# Antibody mutations at the RimO TRAM domain

The target is the TRAM domain of ribosomal protein uS12 methylthiotransferase RimO from Hydrogenovibrio crunogenus.

Target sequence: QAKIGKTIQVLVDEVDEEGAIARSKADAPEIDGMVFIPEGHHLNPGDFVEVEVFAADEYDLWATPVG

Starting antibody Fv, numbered sequentially along each chain: VH: QVQLVQSGAEVKKPGSSVKVSCKASGGSFLFSAFGWVRQAPGQGLEWVGSVKHYSGRPNYARKFQGRVTITADKSSNIAYMELTSLRFEDTAVYYCARNKLVGVSPKTGRPRYTMDVWGQGTTVTVSS VL: QSALTQPPSASGSPGQSVTISCTGTYNDVDDLDFASWYQQHAGKVPKLMIFEATKRASGVPDRFSGSKSGNTASLTVSGLQAEDEADYYCSSYDDSIKEWVFGGGTKLTVL

Predicted structure:
Amino acid sequence: QAKIGKTIQVLVDEVDEEGAIARSKADAPEIDGMVFIPEGHHLNPGDFVEVEVFAADEYDLWATPVG
Amino acid sequence: QVQLVQSGAEVKKPGSSVKVSCKASGGSFLFSAFGWVRQAPGQGLEWVGSVKHYSGRPNYARKFQGRVTITADKSSNIAYMELTSLRFEDTAVYYCARNKLVGVSPKTGRPRYTMDVWGQGTTVTVSS
Amino acid sequence: QSALTQPPSASGSPGQSVTISCTGTYNDVDDLDFASWYQQHAGKVPKLMIFEATKRASGVPDRFSGSKSGNTASLTVSGLQAEDEADYYCSSYDDSIKEWVFGGGTKLTVL
Repeated sequence: QAKIGKTIQVLVDEVDEEGAIARSKADAPEIDGMVFIPEGHHLNPGDFVEVEVFAADEYDLWATPVG
Repeated sequence: QVQLVQSGAEVKKPGSSVKVSCKASGGSFLFSAFGWVRQAPGQGLEWVGSVKHYSGRPNYARKFQGRVTITADKSSNIAYMELTSLRFEDTAVYYCARNKLVGVSPKTGRPRYTMDVWGQGTTVTVSS
Repeated sequence: QSALTQPPSASGSPGQSVTISCTGTYNDVDDLDFASWYQQHAGKVPKLMIFEATKRASGVPDRFSGSKSGNTASLTVSGLQAEDEADYYCSSYDDSIKEWVFGGGTKLTVL
């Protein structure tokens, strides 16, 4: 929840028609979950991108690419 | 067009274990979680637990903690539920269901899901 | 006992409307805005009818409607038909225990 509204950098792991899954670029070990990017289907695996977090649970974040 | 097809019926003795599979097809499951819901004869629906497909991270109902293991093989799109130390009261139909993200709670910022596609069910009978 | 309370039964005559309630027992059950309703005919698998309290799933007739007021979600079946005879379950996520919860179910009888 503290992450909601923040912009973070993520490394894209996988992309398909649903969107993209990434992990945080940050070296913060406590953020060891996935970042789900529903509007990220145009991203490419291996990209570093900026995303804005709109939801979170105990382990994972959901985010939108920042233009 | 998403389908969930479960493994066949099982007859087990008390104290043994059962592992039920659920194969997903007909769509992308990158953002999906797979839930397991059981229904004993003449009873209502009871959530057992779920697994996020991509990460393999499970969440279990406290009633089953310590006896259930729910896993996913993302390369094959198969989820599994294993229930150990079976008792007569574990006799039930076990359903898998796809959890689809439908929104975000504005109060908590947490993702919210619904079980939009259900497997056909697997009858597990615990009998001596 | 379930954290979501439903009446065990409901009934109506063909053409009438029936409303089934689903009441949260915790003060913090604000996730009823995301309540789901499932229909289950005898011997069949559950089918999603309503999600997000008010939205119909694909292929569900518009005589099925959902609403929420306070700590109660409701399913209304208007223009009742014989095939509506089934068990109906509400469901929500309970943040306090981090579990999905189903109501105990309501057996709808068409008279």

All structures and binding changes here are computed predictions, not measurements.

## CDR-H1 and the neighbouring loops

Trial 1. How does heavy-chain S28K + V104I + T108Y + P111M compare with the starting design?

Result: It underperforms in silico. Lysine loses serine's hydrogen bonds to target D16 and E18 without forming a salt bridge. The backbone bond from position 108 to target Q1 also goes, as does heavy-chain R110's salt bridge to target E58. These polar losses may explain the decline.

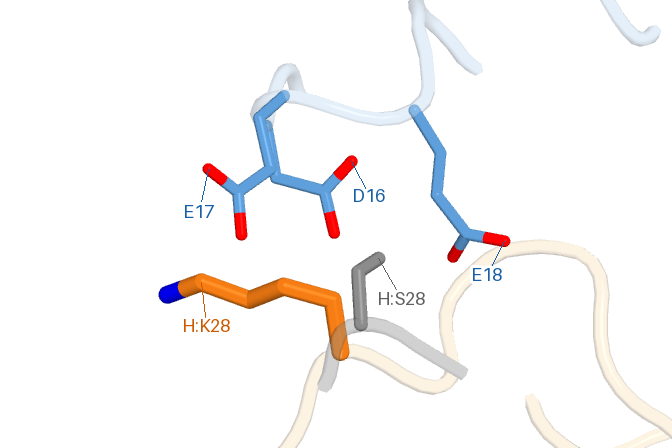
Heavy-chain S28K beside target D16, E17 and E18, with old side chains gray, new ones orange and target residues blue. Only one of the repeated predictions is pictured each time, with dashes for its possible hydrogen bonds; a bond that most other predictions lack is treated as absent in the text.

Trial 2. What does heavy-chain L30I + L101I + Y113F do?

Result: The modelled interface deteriorates. In CDR-H1, I30 trades contact with target E14 for A20, while in CDR-H3, I101 settles against target W62. These modest shifts do not clearly explain the outcome.

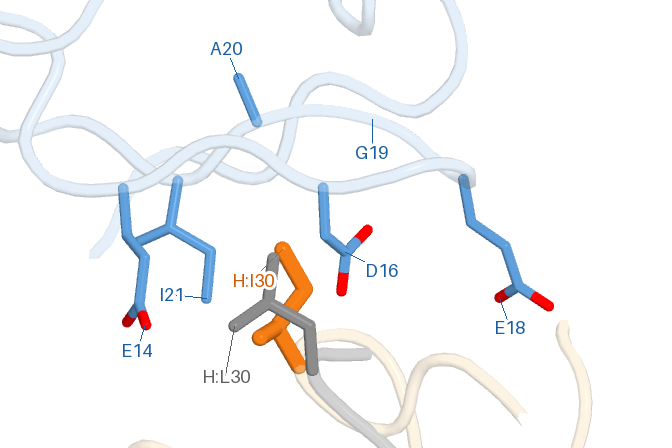
Heavy-chain L30I with target E14, D16, A20 and I21.

Trial 3. How does heavy-chain S28Q + R57F + T108F fare?

Result: It underperforms in silico. Hydrogen bonds from positions 28 and 108 vanish again, along with light-chain K98's salt bridge to target E58. Extra packing on target D60 and W62 apparently cannot compensate.

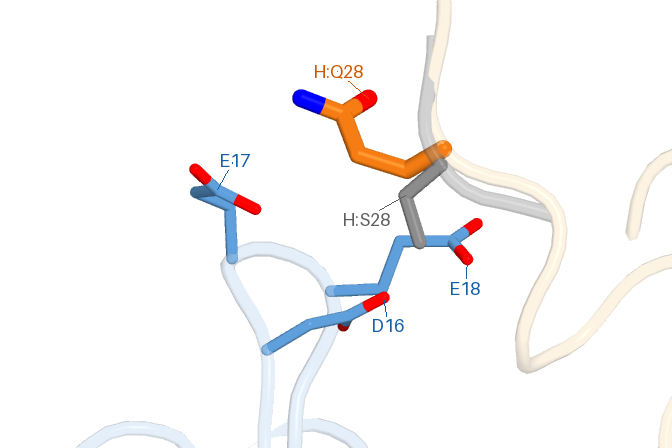
Heavy-chain S28Q near target D16, E17 and E18.

Trial 4. What follows from heavy-chain L30W + Y54R + L101H?

Result: The modelled interface worsens. R54 in CDR-H2 gains a salt bridge to target E14 and W30 reaches target V15, but heavy-chain F31 loses target I21. Two long side chains may crowd this patch.

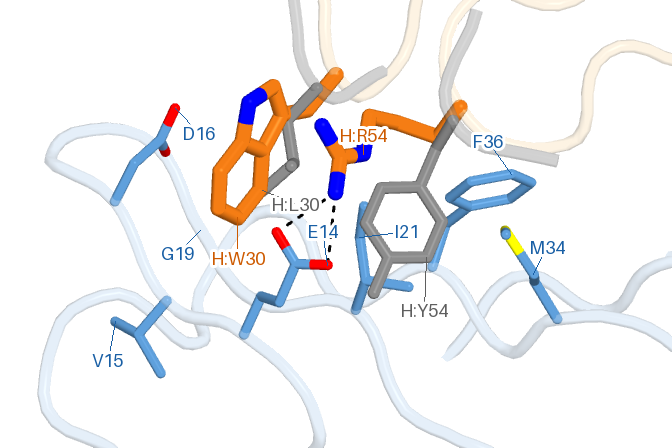
Heavy-chain L30W + Y54R around target E14, V15, I21 and M34.

Trial 5. What is the effect of heavy-chain S55A + V104R + Y113D?

Result: The variant underperforms in silico. R104 keeps valine's packing on target F54 and A55 and adds a hydrogen bond, while D113 loses tyrosine's faint contact with target W62. Charges may be costly beside these nonpolar residues.

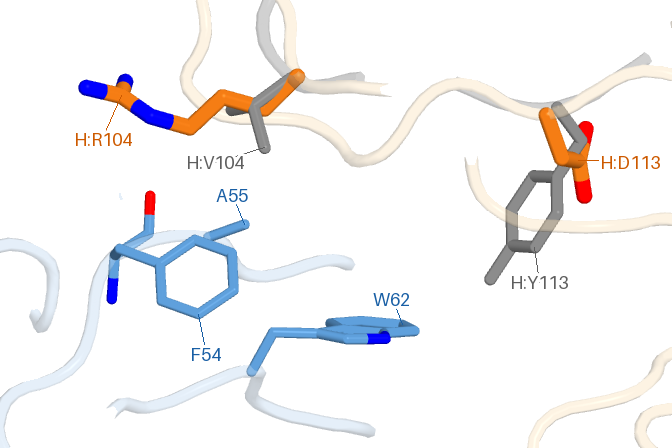
Heavy-chain V104R + Y113D with target F54, A55 and W62.

## Heavy-chain position 31 and the target F36 patch

Trial 6. How does heavy-chain F31V + R57D + V104P + P111M perform?

Result: The modelled interface deteriorates. F31 lies across target E18–I21 and F36–P38, whereas valine reaches only F36. Heavy-chain D57 also approaches target D60, where like charges probably repel, and light-chain K98 lets go of target E58.

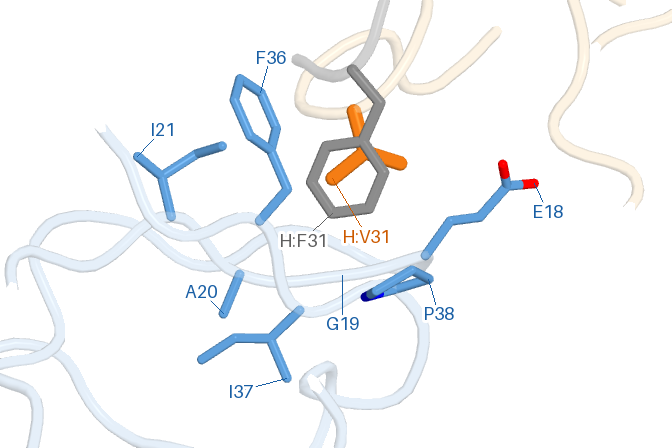
Heavy-chain F31V against target E18–I21 and F36–P38.

Trial 7. What happens with heavy-chain F31Y + T108S + Y113W?

Result: This combination underperforms in silico. Y31 packs only on target E18, F36 and P38 and loses the backbone bond to E18. Its hydroxyl may fit poorly here, though position 108 also loses its bond to target Q1.

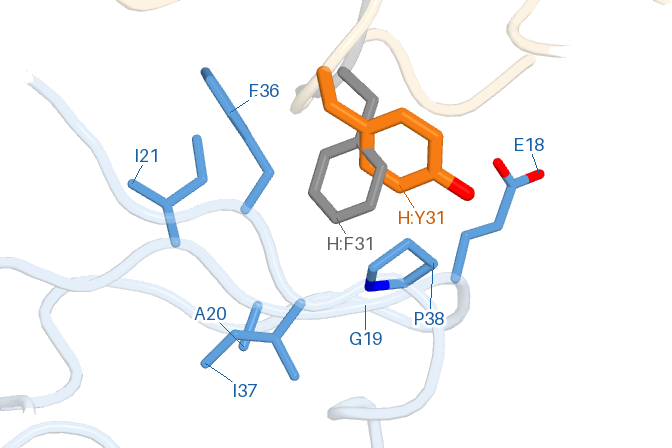
Heavy-chain F31Y beside target E18, F36 and P38.

Trial 8. How does heavy-chain F31L + Y54A + L101M fare?

Result: It outperforms in silico and becomes the parent sequence. L31 covers less than phenylalanine, touching target G19, F36 and P38, and heavy-chain A54 keeps target I21 and M34 but gives up E14. Heavy-chain L30 gains packing and a backbone bond to target D16, perhaps because smaller neighbours let the loop settle. That shift also occurs in trial 6, so it is not enough by itself. Meanwhile, flexible M101 spans target F54 and W62, where leucine only grazes W62.

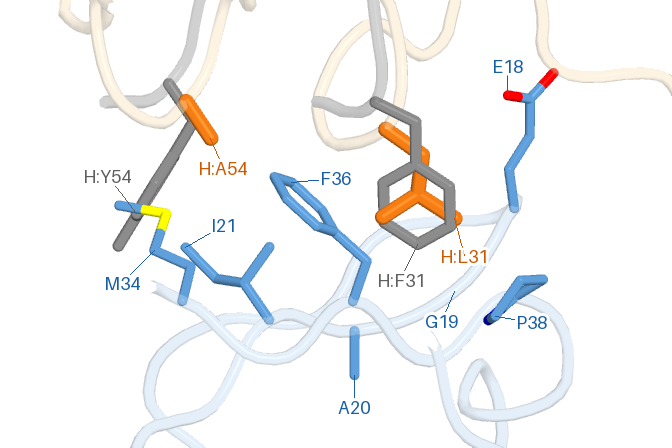
Heavy-chain F31L + Y54A over target G19, I21, M34, F36 and P38.

Trial 9. What does heavy-chain S28N + L31W + K52Y do to this parent sequence?

Result: The modelled interface deteriorates sharply. Tyrosine cannot replace K52's salt bridges to target D57 and D60. Heavy-chain L30 also loses its new contacts, possibly displaced by bulky W31.

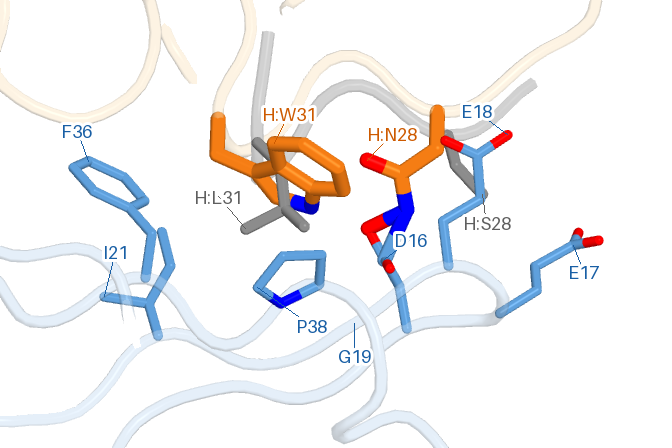
Heavy-chain L31W + S28N near target D16, E18, F36 and P38.

## CDR-H3 and the interface rim

Trial 10. What comes of heavy-chain S32E + R98H + R110F?

Result: It underperforms in silico. F110 packs on target D57 and E58 but forfeits arginine's salt bridge, and E32 brings negative charge near target E18. Later trials tolerate similar changes, so the cause is uncertain.

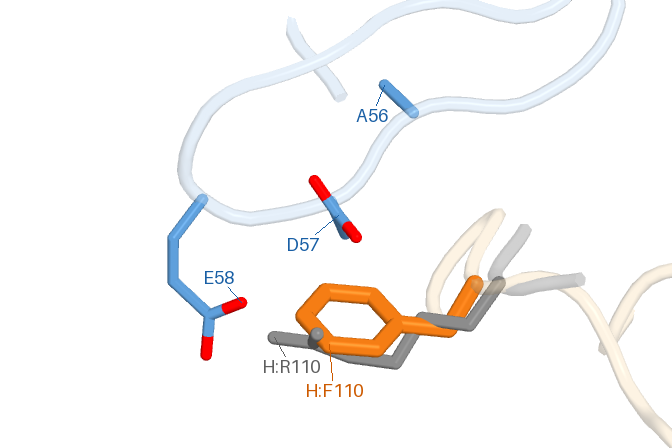
Heavy-chain R110F with target A56, D57 and E58.

Trial 11. How does heavy-chain S28K + L31Y + G109P perform?

Result: It underperforms by a wide margin in silico. K28 forms a salt bridge to target E17, Y31 hydrogen-bonds to the target backbone, and P109 keeps glycine's backbone bond to target A56. Yet heavy-chain L30 again loses its bond to target D16, suggesting that a large ring next door unseats it.

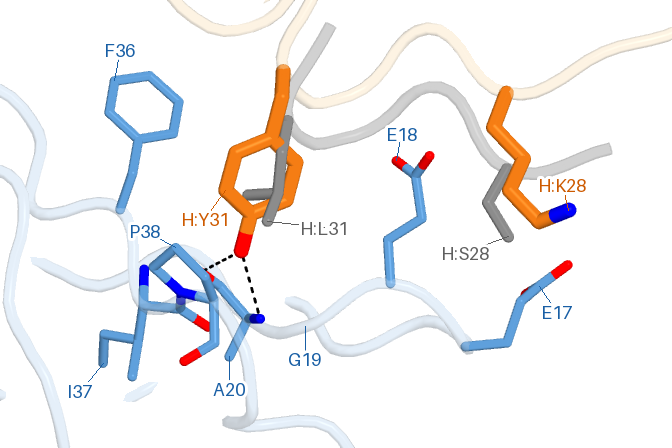
Heavy-chain L31Y + S28K among target E17, A20, F36 and I37.

Trial 12. What is the effect of heavy-chain M101L + G109M + R110D + P111W?

Result: The modelled interface is much poorer. L101 loses target F54, although W111 now reaches it and M109 packs on target I4. D110 replaces a salt bridge to target E58 with negative charge, probably unwelcome near this acidic loop.

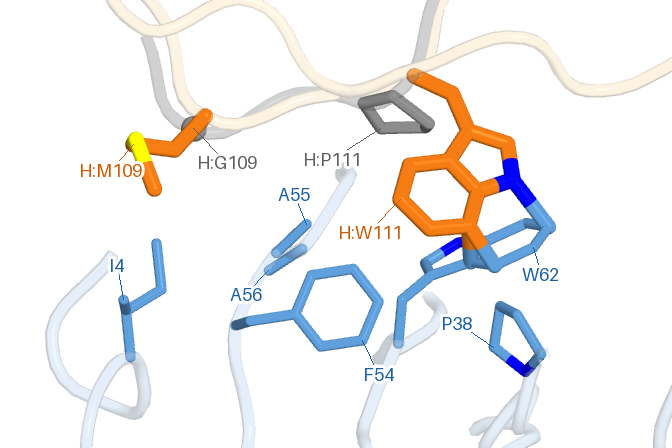
Heavy-chain P111W + G109M beside target I4, F54 and W62.

Trial 13. What follows from heavy-chain S32D + N99E + K107R + T108S?

Result: The modelled interface improves, making this the parent sequence. Light-chain K98 regains packing on target E58, but the contacts hardly explain the gain. Positions 99, 107 and 108 have no lasting target contact before or after, and D32 sits near like-charged target E18.

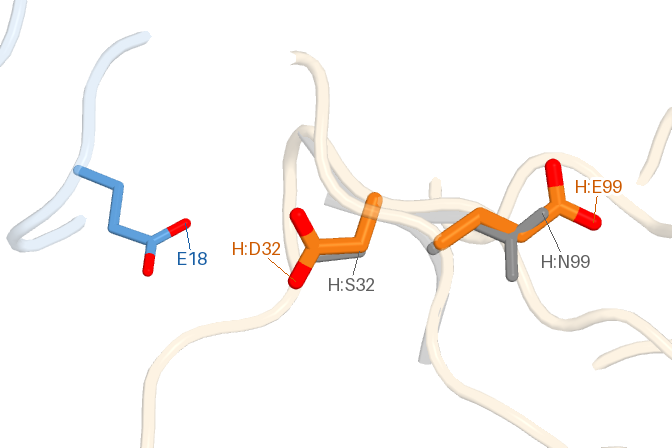
Heavy-chain S32D + N99E with target E18.

Trial 14. How does heavy-chain G109N + Y113F + light-chain D31I fare?

Result: It outperforms in silico and is carried forward as the parent sequence. N109 preserves the backbone bond to target A56 and adds packing on target I4. F113 still only brushes target W62. Light-chain I31 makes no stable contact, though removing an acid may help against an acidic target. No mutation can be credited alone.

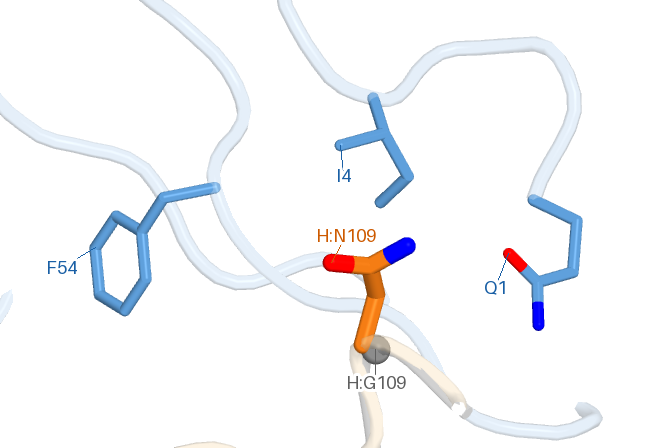
Heavy-chain G109N near target Q1, I4 and F54.

## The target's acidic loops

Trial 15. What happens with heavy-chain S28N + S108A + R110V?

Result: The modelled interface holds level, and the parent sequence stays. N28 loses serine's bond to the target E17 backbone, and V110 gives up the salt bridge to target E58. Neither bond appears essential here.

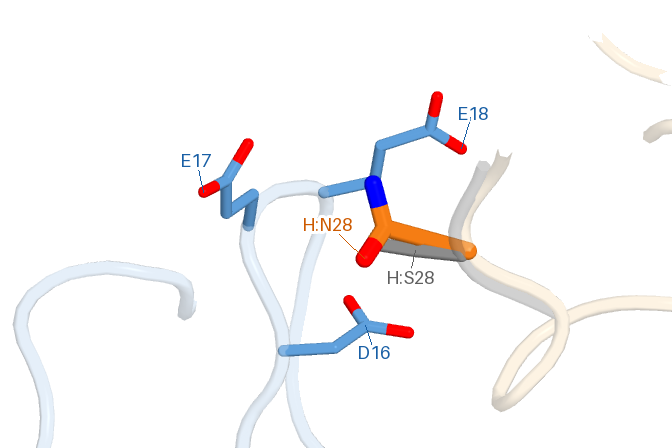
Heavy-chain S28N beside target D16, E17 and E18.

Trial 16. What does heavy-chain S28A + F29V + P111E do?

Result: It performs about equally in silico, so the parent sequence is kept. Positions 28 and 29 lose hydrogen bonds, and E111 nears like-charged target D57 while retaining proline's contact with target W62. New packing on target F36 and W62 may offset these costs.

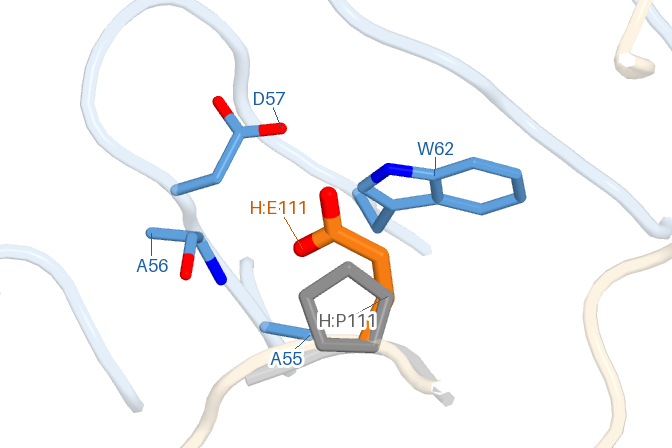
Heavy-chain P111E with target D57 and W62.

Trial 17. How does heavy-chain S28N + A54L + S108P + N109F perform?

Result: The modelled interface deteriorates markedly. N28 packs only on target D16, while L54 and F109 keep their predecessors' partners. The contacts explain little, though added bulk or a proline-stiffened loop could strain the fit.

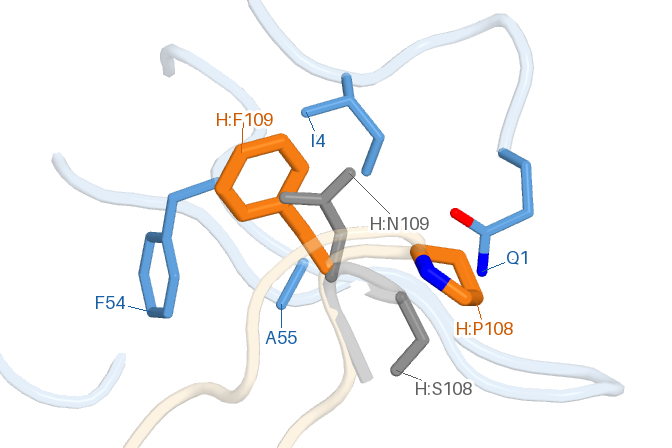
Heavy-chain N109F + S108P near target Q1, I4 and A55.

Trial 18. What comes of heavy-chain S28K + L30K + R110Y + P111I?

Result: It underperforms severely in silico. K30 gains salt bridges to target E14 and D16 but loses leucine's packing on V15 and I21 and its backbone bond. Heavy-chain K100, position 110 and light-chain K98 all lose salt bridges. Charge pairing seems a poor substitute for leucine's fit.

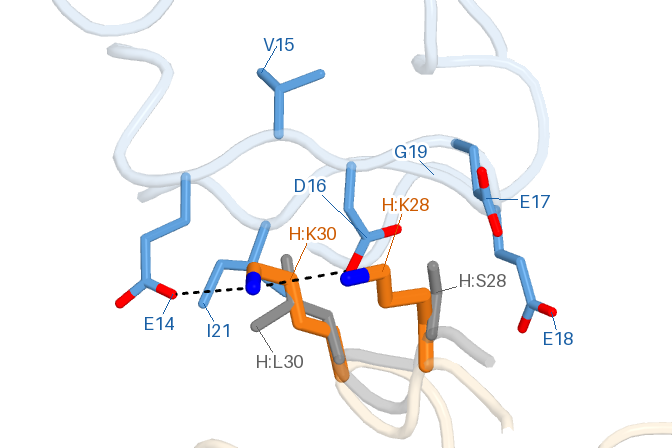
Heavy-chain L30K + S28K around target E14–E18 and I21.

## What this target wants

The best design combines the mutations of trials 8, 13 and 14. It far outperforms the starting design in silico, with a confidently predicted interface.

Final sequence: VH: QVQLVQSGAEVKKPGSSVKVSCKASGGSFLLDAFGWVRQAPGQGLEWVGSVKHASGRPNYARKFQGRVTITADKSSNIAYMELTSLRFEDTAVYYCAREKMVGVSPRSNRPRFTMDVWGQGTTVTVSS VL: QSALTQPPSASGSPGQSVTISCTGTYNDVDILDFASWYQQHAGKVPKLMIFEATKRASGVPDRFSGSKSGNTASLTVSGLQAEDEADYYCSSYDDSIKEWVFGGGTKLTVL

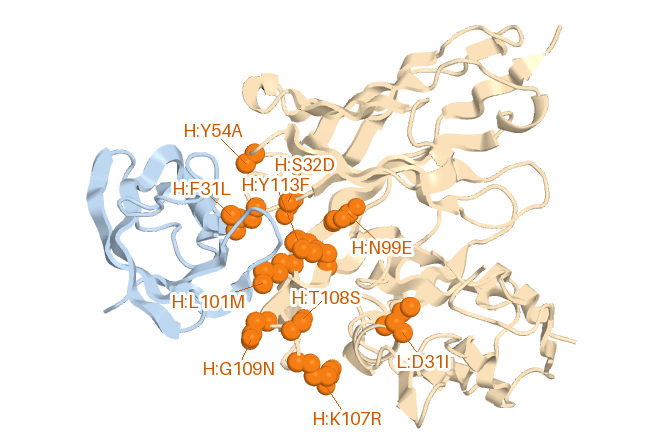
The final complex, with the target pale blue, the binder pale orange and side chains that differ from the start as orange spheres.

The predictions favor moderate-sized nonpolar side chains on two patches. Heavy-chain L30, L31 and A54 cover target I21, M34, F36 and P38, while heavy-chain M101, V104 and P111 cover target F54, A55 and W62. Backbone bonds from heavy-chain L30 and N109 to target D16 and A56 anchor the loops.

Positive residues suit the acidic rim. Heavy-chain K52 pairs with target D57 and D60, heavy-chain K74 and K100 with target E14 and E18, and light-chain K98 with target E58. Heavy-chain R110 also pairs there but appears replaceable.

Because mutations come in groups, the cautions are inferences. In the heavy chain, the predictions argue against replacing L30 or K52, long side chains at 28, tyrosine or tryptophan at 31, and proline or large hydrophobic residues at 109. An added salt bridge or contact is not enough to improve the modelled interface when existing ones are disturbed.